Side-chain changes in a nanobody designed against an HscB homolog

A site that mixes exposed hydrocarbon with long, charged side chains poses an awkward chemical problem: a binder must cover the nonpolar surface without stripping water from charges that it cannot pair. Such a site, formed by helices and adjoining loops, was examined on a homolog of the co-chaperone HscB from Gammaproteobacteria. The binder was a nanobody (VHH). All structures and binding effects reported here were predicted by computation, and none was measured.

Target sequence: MFKDKNFFDVFSSPTTFQVDLTALAVQYRELQAQVHPDRVAGGTEQEKLQAIQATSLLNEAYETLQSPQRRAAYLLELQGVDVGQVNQADLSPALLMEQIELREQLEELPRDESALGQLEQLRESIEQRQSDCQASFAKVIEQDNPADAKKHYYEMQYFAKLTAEIESLEEDLLGY

Starting nanobody: EVQLVESGGGLVQAGGSLRLSCVASGINISNNFMAWYRQPPGNERDWVATIENRNTLYADSVKGRFTVSRDNAKNTLYLQMNSLEPEDTATYYCWDIEDNIWGQGTLVTVSS

This is the structural model for those sequences.
Amino acid sequence: MFKDKNFFDVFSSPTTFQVDLTALAVQYRELQAQVHPDRVAGGTEQEKLQAIQATSLLNEAYETLQSPQRRAAYLLELQGVDVGQVNQADLSPALLMEQIELREQLEELPRDESALGQLEQLRESIEQRQSDCQASFAKVIEQDNPADAKKHYYEMQYFAKLTAEIESLEEDLLGY
Amino acid sequence: EVQLVESGGGLVQAGGSLRLSCVASGINISNNFMAWYRQPPGNERDWVATIENRNTLYADSVKGRFTVSRDNAKNTLYLQMNSLEPEDTATYYCWDIEDNIWGQGTLVTVSS
């Protein structure tokens, strides 16, 4: 059913970084209803196995495309880039310094509720940087320059990690 | 227990060399985003060097004299300090930026 299709083809979506997540979710539900094993409950064992395999692929494709980080990695892999390999040339000195400075700001915050305002300002700054990295990735991946796109992919991951650290610190400050 | 432990500090004459070690236990620091910082007596903590995978970056004051490296098999970060000057006198800390863990520091004193 989905043999020889990339994940974007499964949803009849352009192979691009920018994705309408609402439309993707609608397509996912419609396709899931079409391929679900319950639709073929009276079928042959081959038909049931094919339905299970199609459902599994559909779920993997959806989970991949709904995540900006996984979607970016998938697009790079389609262009022959192995994102699982460490590549020392992919990070700029400016990014490394920015990460050091942001993490120093987190470390210097008070360990009480007086830090929440500063933490929110820091979160907003980091979210803007992540949005900028995603926009840069989207632009560069369309220009058939996977090395530059991989750079923005790694940048996205570093800012996502800072966001997770901020969320963890917020939980600690609020007493969760 | 998760910790970073620095060692290799001490008293050295100007122009000398020291090699600092930062040994991680309870975590794996292989290829992590790591840094060396130093705090001169009575001053704020200053960035010295950074390593991420094999990418390195140095503060201008130490470039050409200091080298950051690591041995993933030994779970250890190093700072080779050559041509030491009295201004390099400080407590040196390693920081695992990936896991947000600081070491306890090791004192380096460079005499005239």
């Amino acid at each position: 059913m989905f043999k020889d299709k990339n994940f974007f083809d499964v949803f009849s979506s352009p192979t691009t970084f920018q994705v309408d997540l609402t439309a993707l979710a609608v397509q996912y539900r419609e396709l899931q209803a079409q391929v679900h094993p319950d639709r073929v409950a009276g079928g042959t064992e081959q038909e049931k196995l094919q339905a299970i395999q199609a459902t599994s692929l559909l779920n993997e494709a959806y989970e991949t495309l709904q995540s900006p980080q996984r979607r970016a990695a998938y697009l790079l892999e389609l262009q022959g880039v192995d994102v699982g390999q460490v590549n020392q040339a992919d990070l700029s000195p400016a990014l490394l310094m920015e990460q050091i400075e942001l993490r120093e700001q987190l470390e210097e915050l008070p360990r009480d509720e007086s830090a929440l305002g500063q933490l929110e300002q820091l979160r907003e700054s980091i979210e803007q940087r992540q949005s900028d990295c995603q926009a840069s990735f989207a632009k560069v991946i369309e220009q058939d320059n996977p090395a530059d796109a991989k750079k923005h992919y790694y940048e996205m991951q570093y800012f996502a990690k800072l966001t997770a650290e901020i969320e963890s610190l917020e939980e600690d400050l609020l007493g969760y | 227990e998760v910790q970073l432990v620095e060692s290799g500090g001490g008293l050295v004459q100007a122009g000398g060399s020291l090699r600092l070690s930062c040994v991680a236990s309870g975590i794996n620091i292989s290829n992590n985003f790591m840094a060396w910082y130093r705090q001169p007596p009575g001053n704020e903590r200053d960035w010295v060097a950074t390593i991420e995978n094999r990418n390195t970056l140095y503060a201008d004051s130490v470039k050409g004299r200091f080298t950051v490296s690591r041995d993933n098999a030994k779970n250890t970060l190093y700072l080779q300090m050559n041509s030491l000057e009295p201004e390099d006198t400080a407590t040196y800390y390693c920081w695992d930026i990936e896991d947000n863990i600081w070491g306890q520091g090791t004192l380096v004193t460079v005499s005239s």

Residues are numbered sequentially along each chain, not by an antibody scheme. All mutations were in the nanobody, and each mutant was built from and compared with the reference, the best design up to that point. The first reference was the starting nanobody, which could not be placed reliably on the target.

The first mutant, Leu57Pro/Trp95Gln, altered CDR2 and CDR3, where neither original residue had an assignable contact. It underperformed the reference in silico, and its position on the target was also uncertain. Proline restricts the backbone and glutamine gives up a broad aromatic surface, but neither could be singled out.

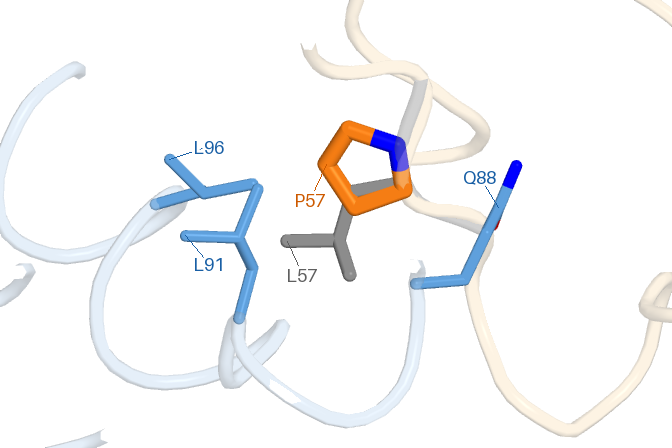
Leu57Pro near target Gln88, Leu91 and Leu96, with the old binder laid onto the new pose, the old side chain in gray, the new one in orange and target residues in blue. These views use one predicted model apiece and draw its polar contacts as dashes; the discussion ignores those that don't recur across predictions.

Leu57Pro was then tested alone, replacing the same CDR2 leucine of unknown contacts. This mutant also underperformed in silico. No dependable binding mode emerged, but the proline was evidently unfavorable even with Trp95 intact, perhaps because it constrained the backbone.

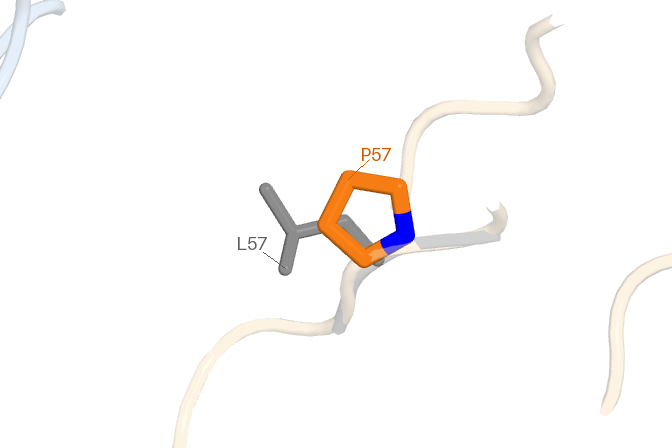
Leu57Pro, with the old binder laid onto the new pose and no target residue close enough to draw.

Asn53Arg/Ile97Phe put a long cation in CDR2 and an aromatic ring in CDR3, replacing residues with no established partners. In silico, the pair underperformed the reference. Its placement was unreliable, leaving no contacts from which to infer a cause.

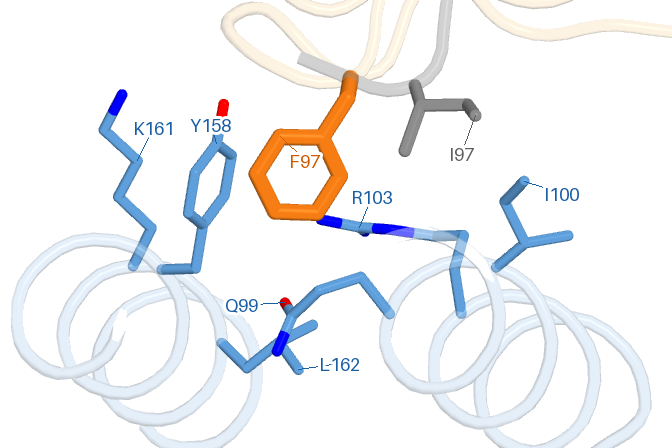
Ile97Phe with target Gln99, Ile100, Arg103, Tyr158, Lys161 and Leu162.

Phe33Tyr/Ile97Tyr introduced tyrosines in CDR1 and CDR3, at positions whose contacts were likewise undefined. The result was a mutant that underperformed in silico. Tyrosine can both stack and hydrogen-bond, but these additions produced no credible complex.

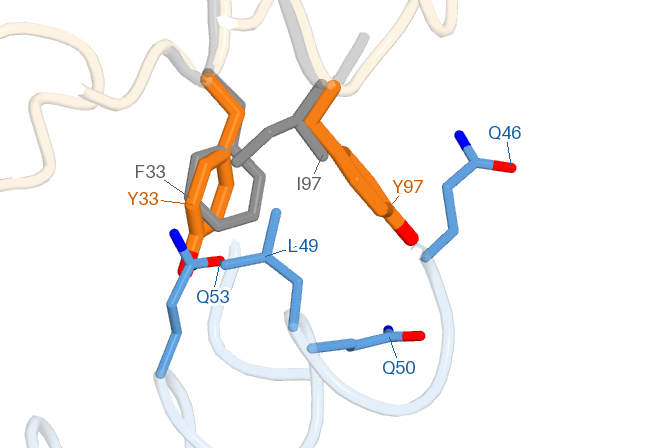
Phe33Tyr/Ile97Tyr near target Gln46, Leu49, Gln50 and Gln53, with the old binder laid onto the new pose.

Asn55Tyr/Ile97Tyr paired the same CDR3 mutation with a tyrosine in CDR2; neither replaced residue had a known partner. The combination underperformed the reference in silico. Its orientation stayed unresolved, so the loss could not be traced to either ring.

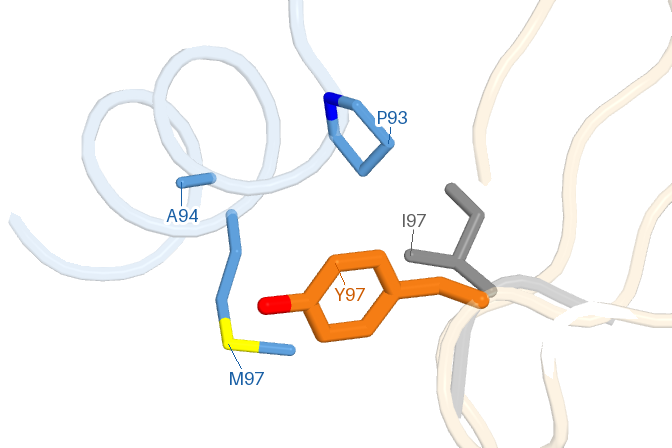
Ile97Tyr near target Pro93, Ala94 and Met97, with the old binder laid onto the new pose.

Glu52Asp/Leu57Tyr shortened an acid and enlarged a hydrophobic residue, both in CDR2 and both without defined contacts. Compared with the reference, it underperformed in silico. No trustworthy interface was available to separate the two effects.

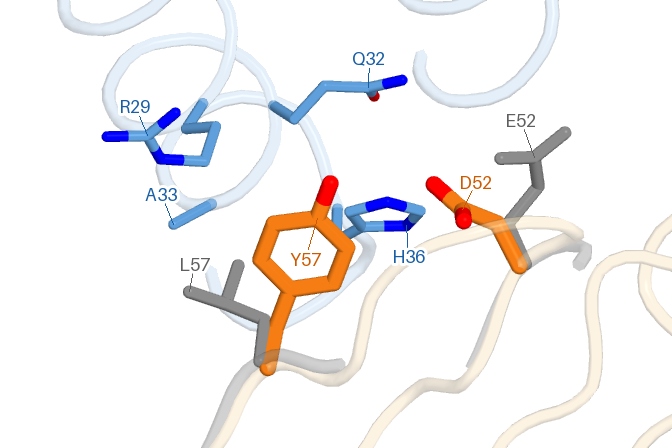
Glu52Asp/Leu57Tyr near target Arg29, Gln32, Ala33 and His36, with the old binder laid onto the new pose.

Phe33Glu/Asn53Tyr exchanged a CDR1 ring for an acid and a CDR2 amide for a ring, again where no partners were known. The exchange underperformed in silico. The mutant had no settled position on the target, and the cause remained open.

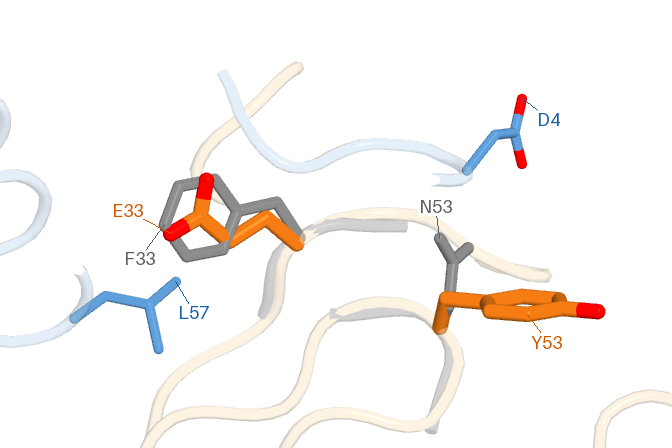
Phe33Glu/Asn53Tyr near target Asp4 and Leu57, with the old binder laid onto the new pose.

Glu98Leu/Asn100Asp moved a negative charge along CDR3 and added a leucine, replacing residues whose contacts could not be assigned. In silico it underperformed the reference. The modelled complex was too uncertain to explain why.

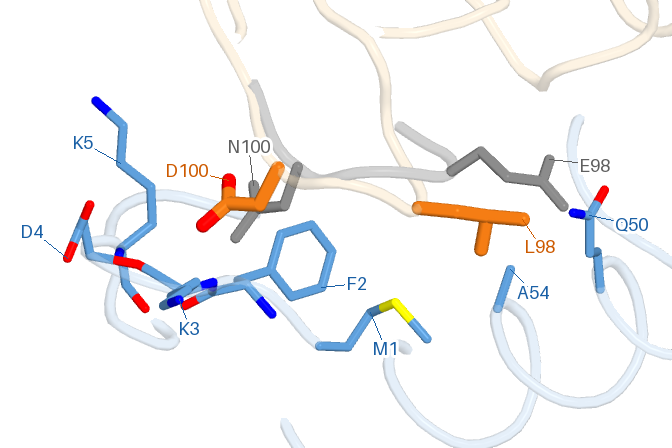
Glu98Leu/Asn100Asp near target Met1 to Lys5, Gln50 and Ala54, with the old binder laid onto the new pose.

Glu52Lys reversed the charge of a CDR2 residue with no identified partner. The reversal underperformed in silico and yielded no reliable binding mode. A long cation appeared to suit this position less well than the acid. The starting nanobody remained the reference.

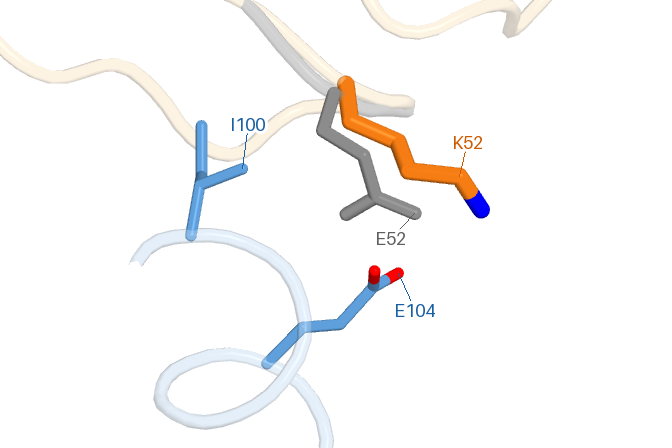
Glu52Lys near target Ile100 and Glu104, with the old binder laid onto the new pose.

Glu52Asp, applied alone, kept the charge of that same unassigned glutamate and removed one methylene group. It outperformed the starting nanobody in silico and became the reference. A defined interface now appeared, in which Asp52 lay against target Tyr158 and formed a hydrogen bond with it. The shorter, less flexible side chain probably held its carboxylate at a suitable distance from the tyrosine, which neither glutamate nor lysine seemed to achieve. Because Glu52Asp/Leu57Tyr had underperformed, Tyr57 had apparently masked this benefit.

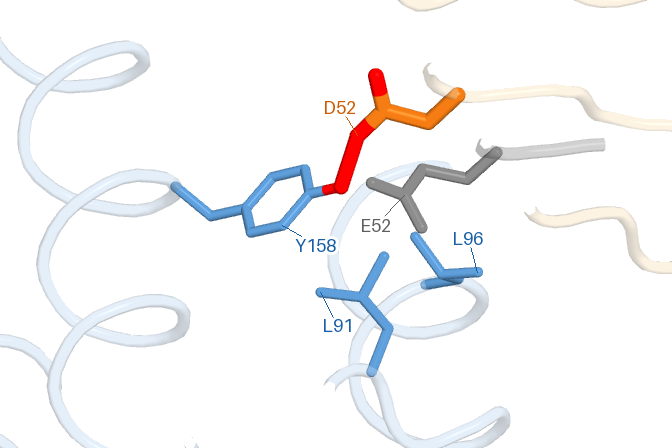
Glu52Asp with target Leu91, Leu96 and Tyr158.

Asn55Val/Ile97Leu changed both CDR2 and CDR3. Asn55 had contacted target Gln88 and Leu91 and hydrogen-bonded to the Gln88 backbone, while Ile97 had rested on target Arg103. The mutant outperformed the reference in silico, and both mutations were carried forward. Val55 kept both neighbors but lost the hydrogen bond, and the backbone of the adjacent Thr56 now bonded to Gln88. Leu97 reached target Ile100 as well as Arg103, with a hydrogen bond from its own backbone to the arginine. The nanobody's Trp95 also gained contact with target Glu104. Better nonpolar fit was a plausible cause, with valine suiting Leu91 and leucine's more distant branch extending toward Ile100, but neither mutation was tested alone.

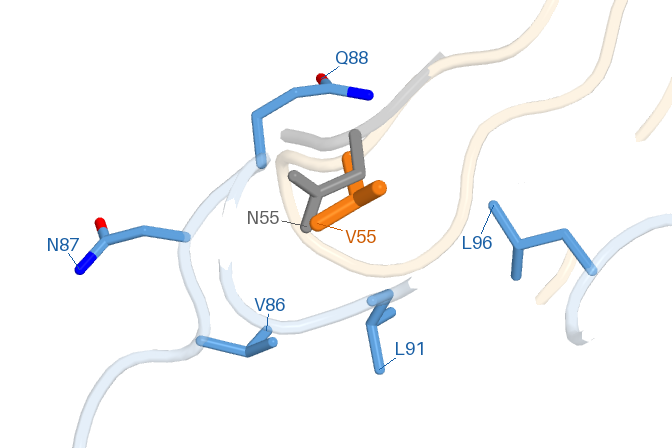
Asn55Val with target Val86, Asn87, Gln88, Leu91 and Leu96.

Trp95Tyr substituted a smaller aromatic group for the CDR3 tryptophan, which lay across target Arg103, Glu104 and Glu107. The mutant underperformed by a wide margin in silico and was discarded. It could no longer be positioned with confidence. The fused rings of tryptophan probably spanned the hydrocarbon stems of these charged residues in a way that a single ring could not.

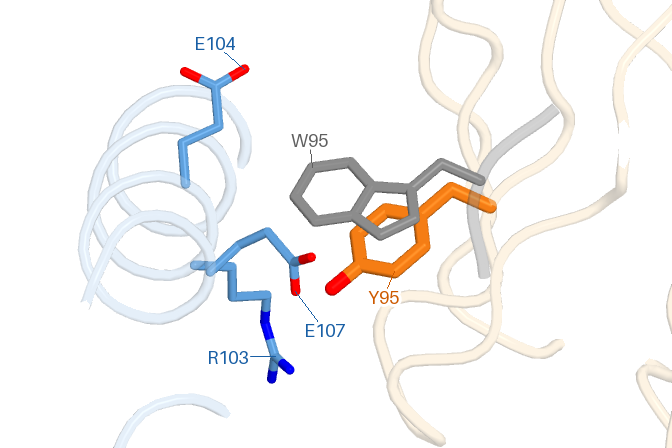
Trp95Tyr with target Arg103, Glu104 and Glu107.

Arg54Gly/Glu98Tyr replaced two charged residues. Arg54 in CDR2 had only grazed target Gln85 and Gln88, whereas Glu98 in CDR3 had formed a salt bridge with target Lys161. In silico, this mutant outperformed the reference and took its place. Gly54 retained a marginal contact with Gln88, and Tyr98 lay against both Arg103 and Lys161 of the target. An aromatic ring can cover the stems of basic residues and attract their charges, which may have been worth more than an exposed salt bridge. Removing a little-used arginine or freeing the CDR2 backbone could also have contributed.

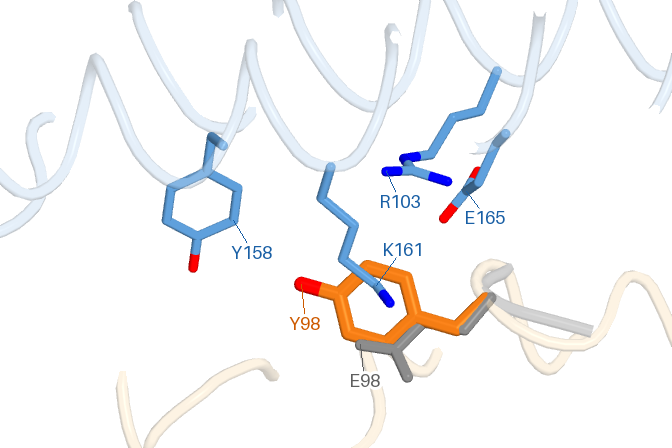
Glu98Tyr with target Arg103, Tyr158, Lys161 and Glu165.

Thr56Leu/Tyr98Glu enlarged a CDR2 residue that just brushed target Gln88 and restored the acid in place of the ring contacting Arg103 and Lys161. It underperformed in silico, leaving the reference unchanged. Leu56 remained peripheral, and Glu98 recovered the Lys161 salt bridge but did not contact Arg103. Elsewhere, Asp52 gained contact with target Leu96, and framework Trp102 lost its hydrogen bond to target Glu107. The result was consistent with a preference for tyrosine at position 98, although Leu56 may have shared in the loss.

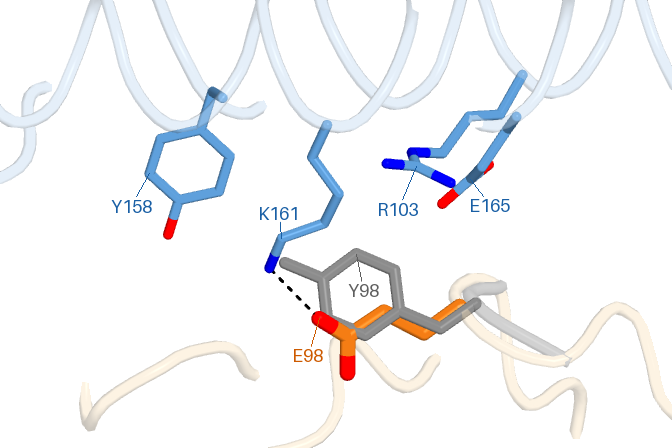
Tyr98Glu with target Arg103, Tyr158, Lys161 and Glu165.

Asn53Ile placed a branched hydrocarbon where the CDR2 asparagine touched target Val86. This single mutation underperformed the reference in silico and was not kept. Ile53 contacted both Val86 and Leu91, Asp52 reached target Leu96, and new hydrogen bonds joined the Gly54 backbone to target Gln88 and Tyr98 to target Tyr158. However, Trp95 lost contact with target Glu104, and Tyr98 with target Arg103. The local gains may have shifted the nanobody at the expense of more valuable CDR3 packing.

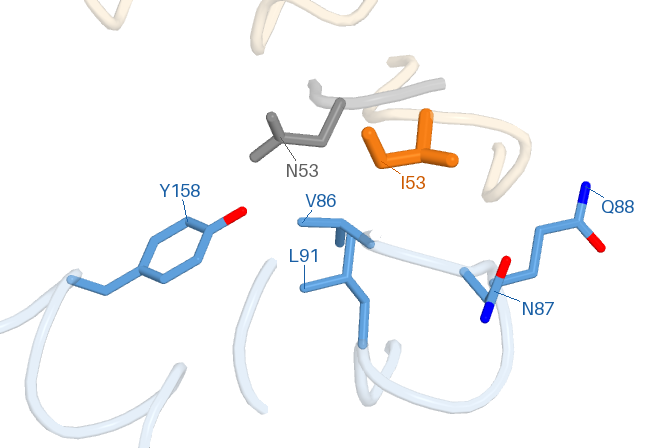
Asn53Ile with target Val86, Asn87, Gln88, Leu91 and Tyr158.

Phe33Leu/Tyr98Ile replaced two rings with aliphatic groups. Phe33 in CDR1 had sat among target Gln99, Ile100, Arg103 and Tyr158, and Tyr98 against Arg103 and Lys161. Relative to the reference, which was retained, the mutant underperformed in silico. Leu33 made only glancing contact with target Leu96, Gln99 and Arg103, Ile98 kept only Lys161, and Asp52 no longer rested against target Tyr158. Hydrophobicity alone seemed insufficient to replace the flat ring surfaces, though the cost could not be divided between the positions.

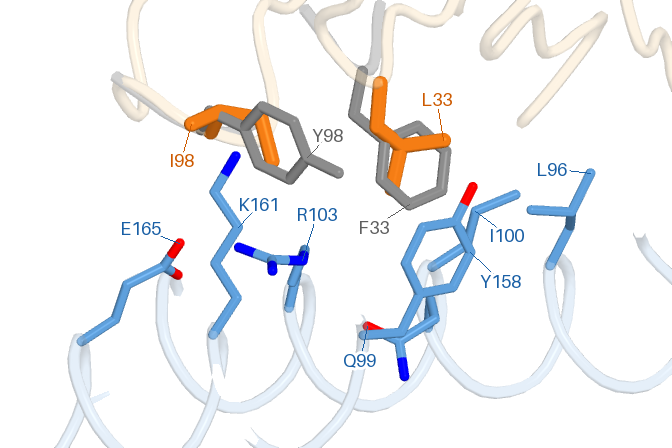
Phe33Leu/Tyr98Ile with target Leu96, Gln99, Ile100, Arg103, Tyr158, Lys161 and Glu165.

Leu97Gly removed the CDR3 side chain that contacted target Ile100 and Arg103. The mutant underperformed severely in silico and was rejected. Gly97 offered only a backbone hydrogen bond to Arg103. Framework Tyr37 lost its hydrogen bond to target Glu104, Trp95 lost contact with the same residue, and Asp52 traded packing against target Tyr158 for Leu91 and Leu96. A gap at the center of the interface, together with a looser loop, probably unsettled the surrounding contacts.

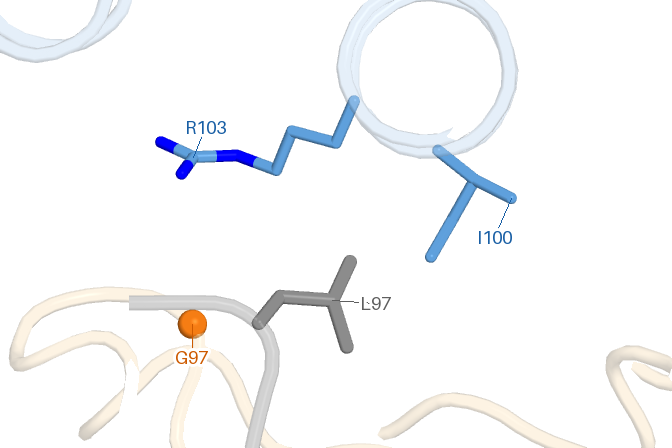
Leu97Gly with target Ile100 and Arg103.

Trp95Phe/Tyr98Arg altered the CDR3 rings that covered target Arg103, Glu104 and Glu107 on one side and Arg103 and Lys161 on the other. In silico, it greatly underperformed the reference and was not adopted. Phe95 held no persistent contact, and Arg98 made only a hydrogen bond from its backbone to Lys161. Asp52 moved from target Tyr158 toward Leu96, Tyr37 lost its packing against Glu104, and Trp102 lost its bond to Glu107. The smaller ring at position 95 echoed Trp95Tyr, and an arginine near two target cations may have added repulsion.

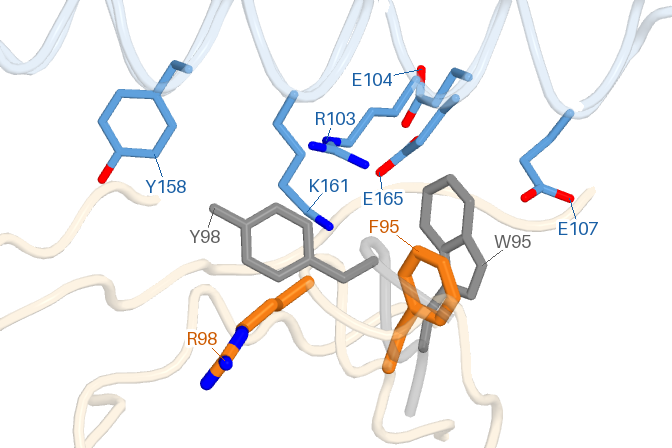
Trp95Phe/Tyr98Arg with target Arg103, Glu104, Glu107, Tyr158, Lys161 and Glu165.

The best design overall carried Glu52Asp/Arg54Gly/Asn55Val/Ile97Leu/Glu98Tyr. It far outperformed the starting nanobody in silico, although its interface was predicted with only moderate confidence.

Final nanobody: EVQLVESGGGLVQAGGSLRLSCVASGINISNNFMAWYRQPPGNERDWVATIDNGVTLYADSVKGRFTVSRDNAKNTLYLQMNSLEPEDTATYYCWDLYDNIWGQGTLVTVSS

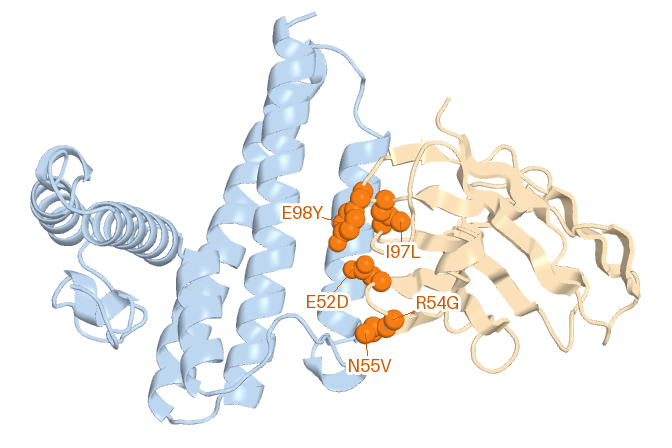
The final complex, with the target in pale blue, the nanobody in pale orange and side chains that differ from the start as orange spheres.

The predictions favored a binder that surrounded target Arg103 with aromatic and aliphatic side chains. Single mutations gave the clearest support for tryptophan at position 95, across Arg103, Glu104 and Glu107; leucine rather than glycine at 97, against Ile100 and Arg103; and a short acid at 52, hydrogen-bonded to Tyr158. Combined mutations suggested phenylalanine at 33, tyrosine at 98 beside target Lys161, and valine at 55 beside target Leu91, with glycine accommodated at 54. Leu57 covered target Pro93 and Met97. The nanobody's Trp47 and Thr50 also lay against target Ile100, while its Tyr37 and Trp102 hydrogen-bonded to Glu104 and Glu107, respectively, but these four positions were never varied.

The predictions disfavored smaller rings at 95, glycine at 97, the longer glutamate or lysine at 52, proline or tyrosine at 57, and isoleucine at 53. Mutants that replaced Tyr98 with a charged or aliphatic residue also did worse, though each carried a second mutation. Overall, the computed binding favored broad coverage of the target's charged side chains, supported by well-placed hydrogen bonds, over extra peripheral contacts that disturbed that coverage.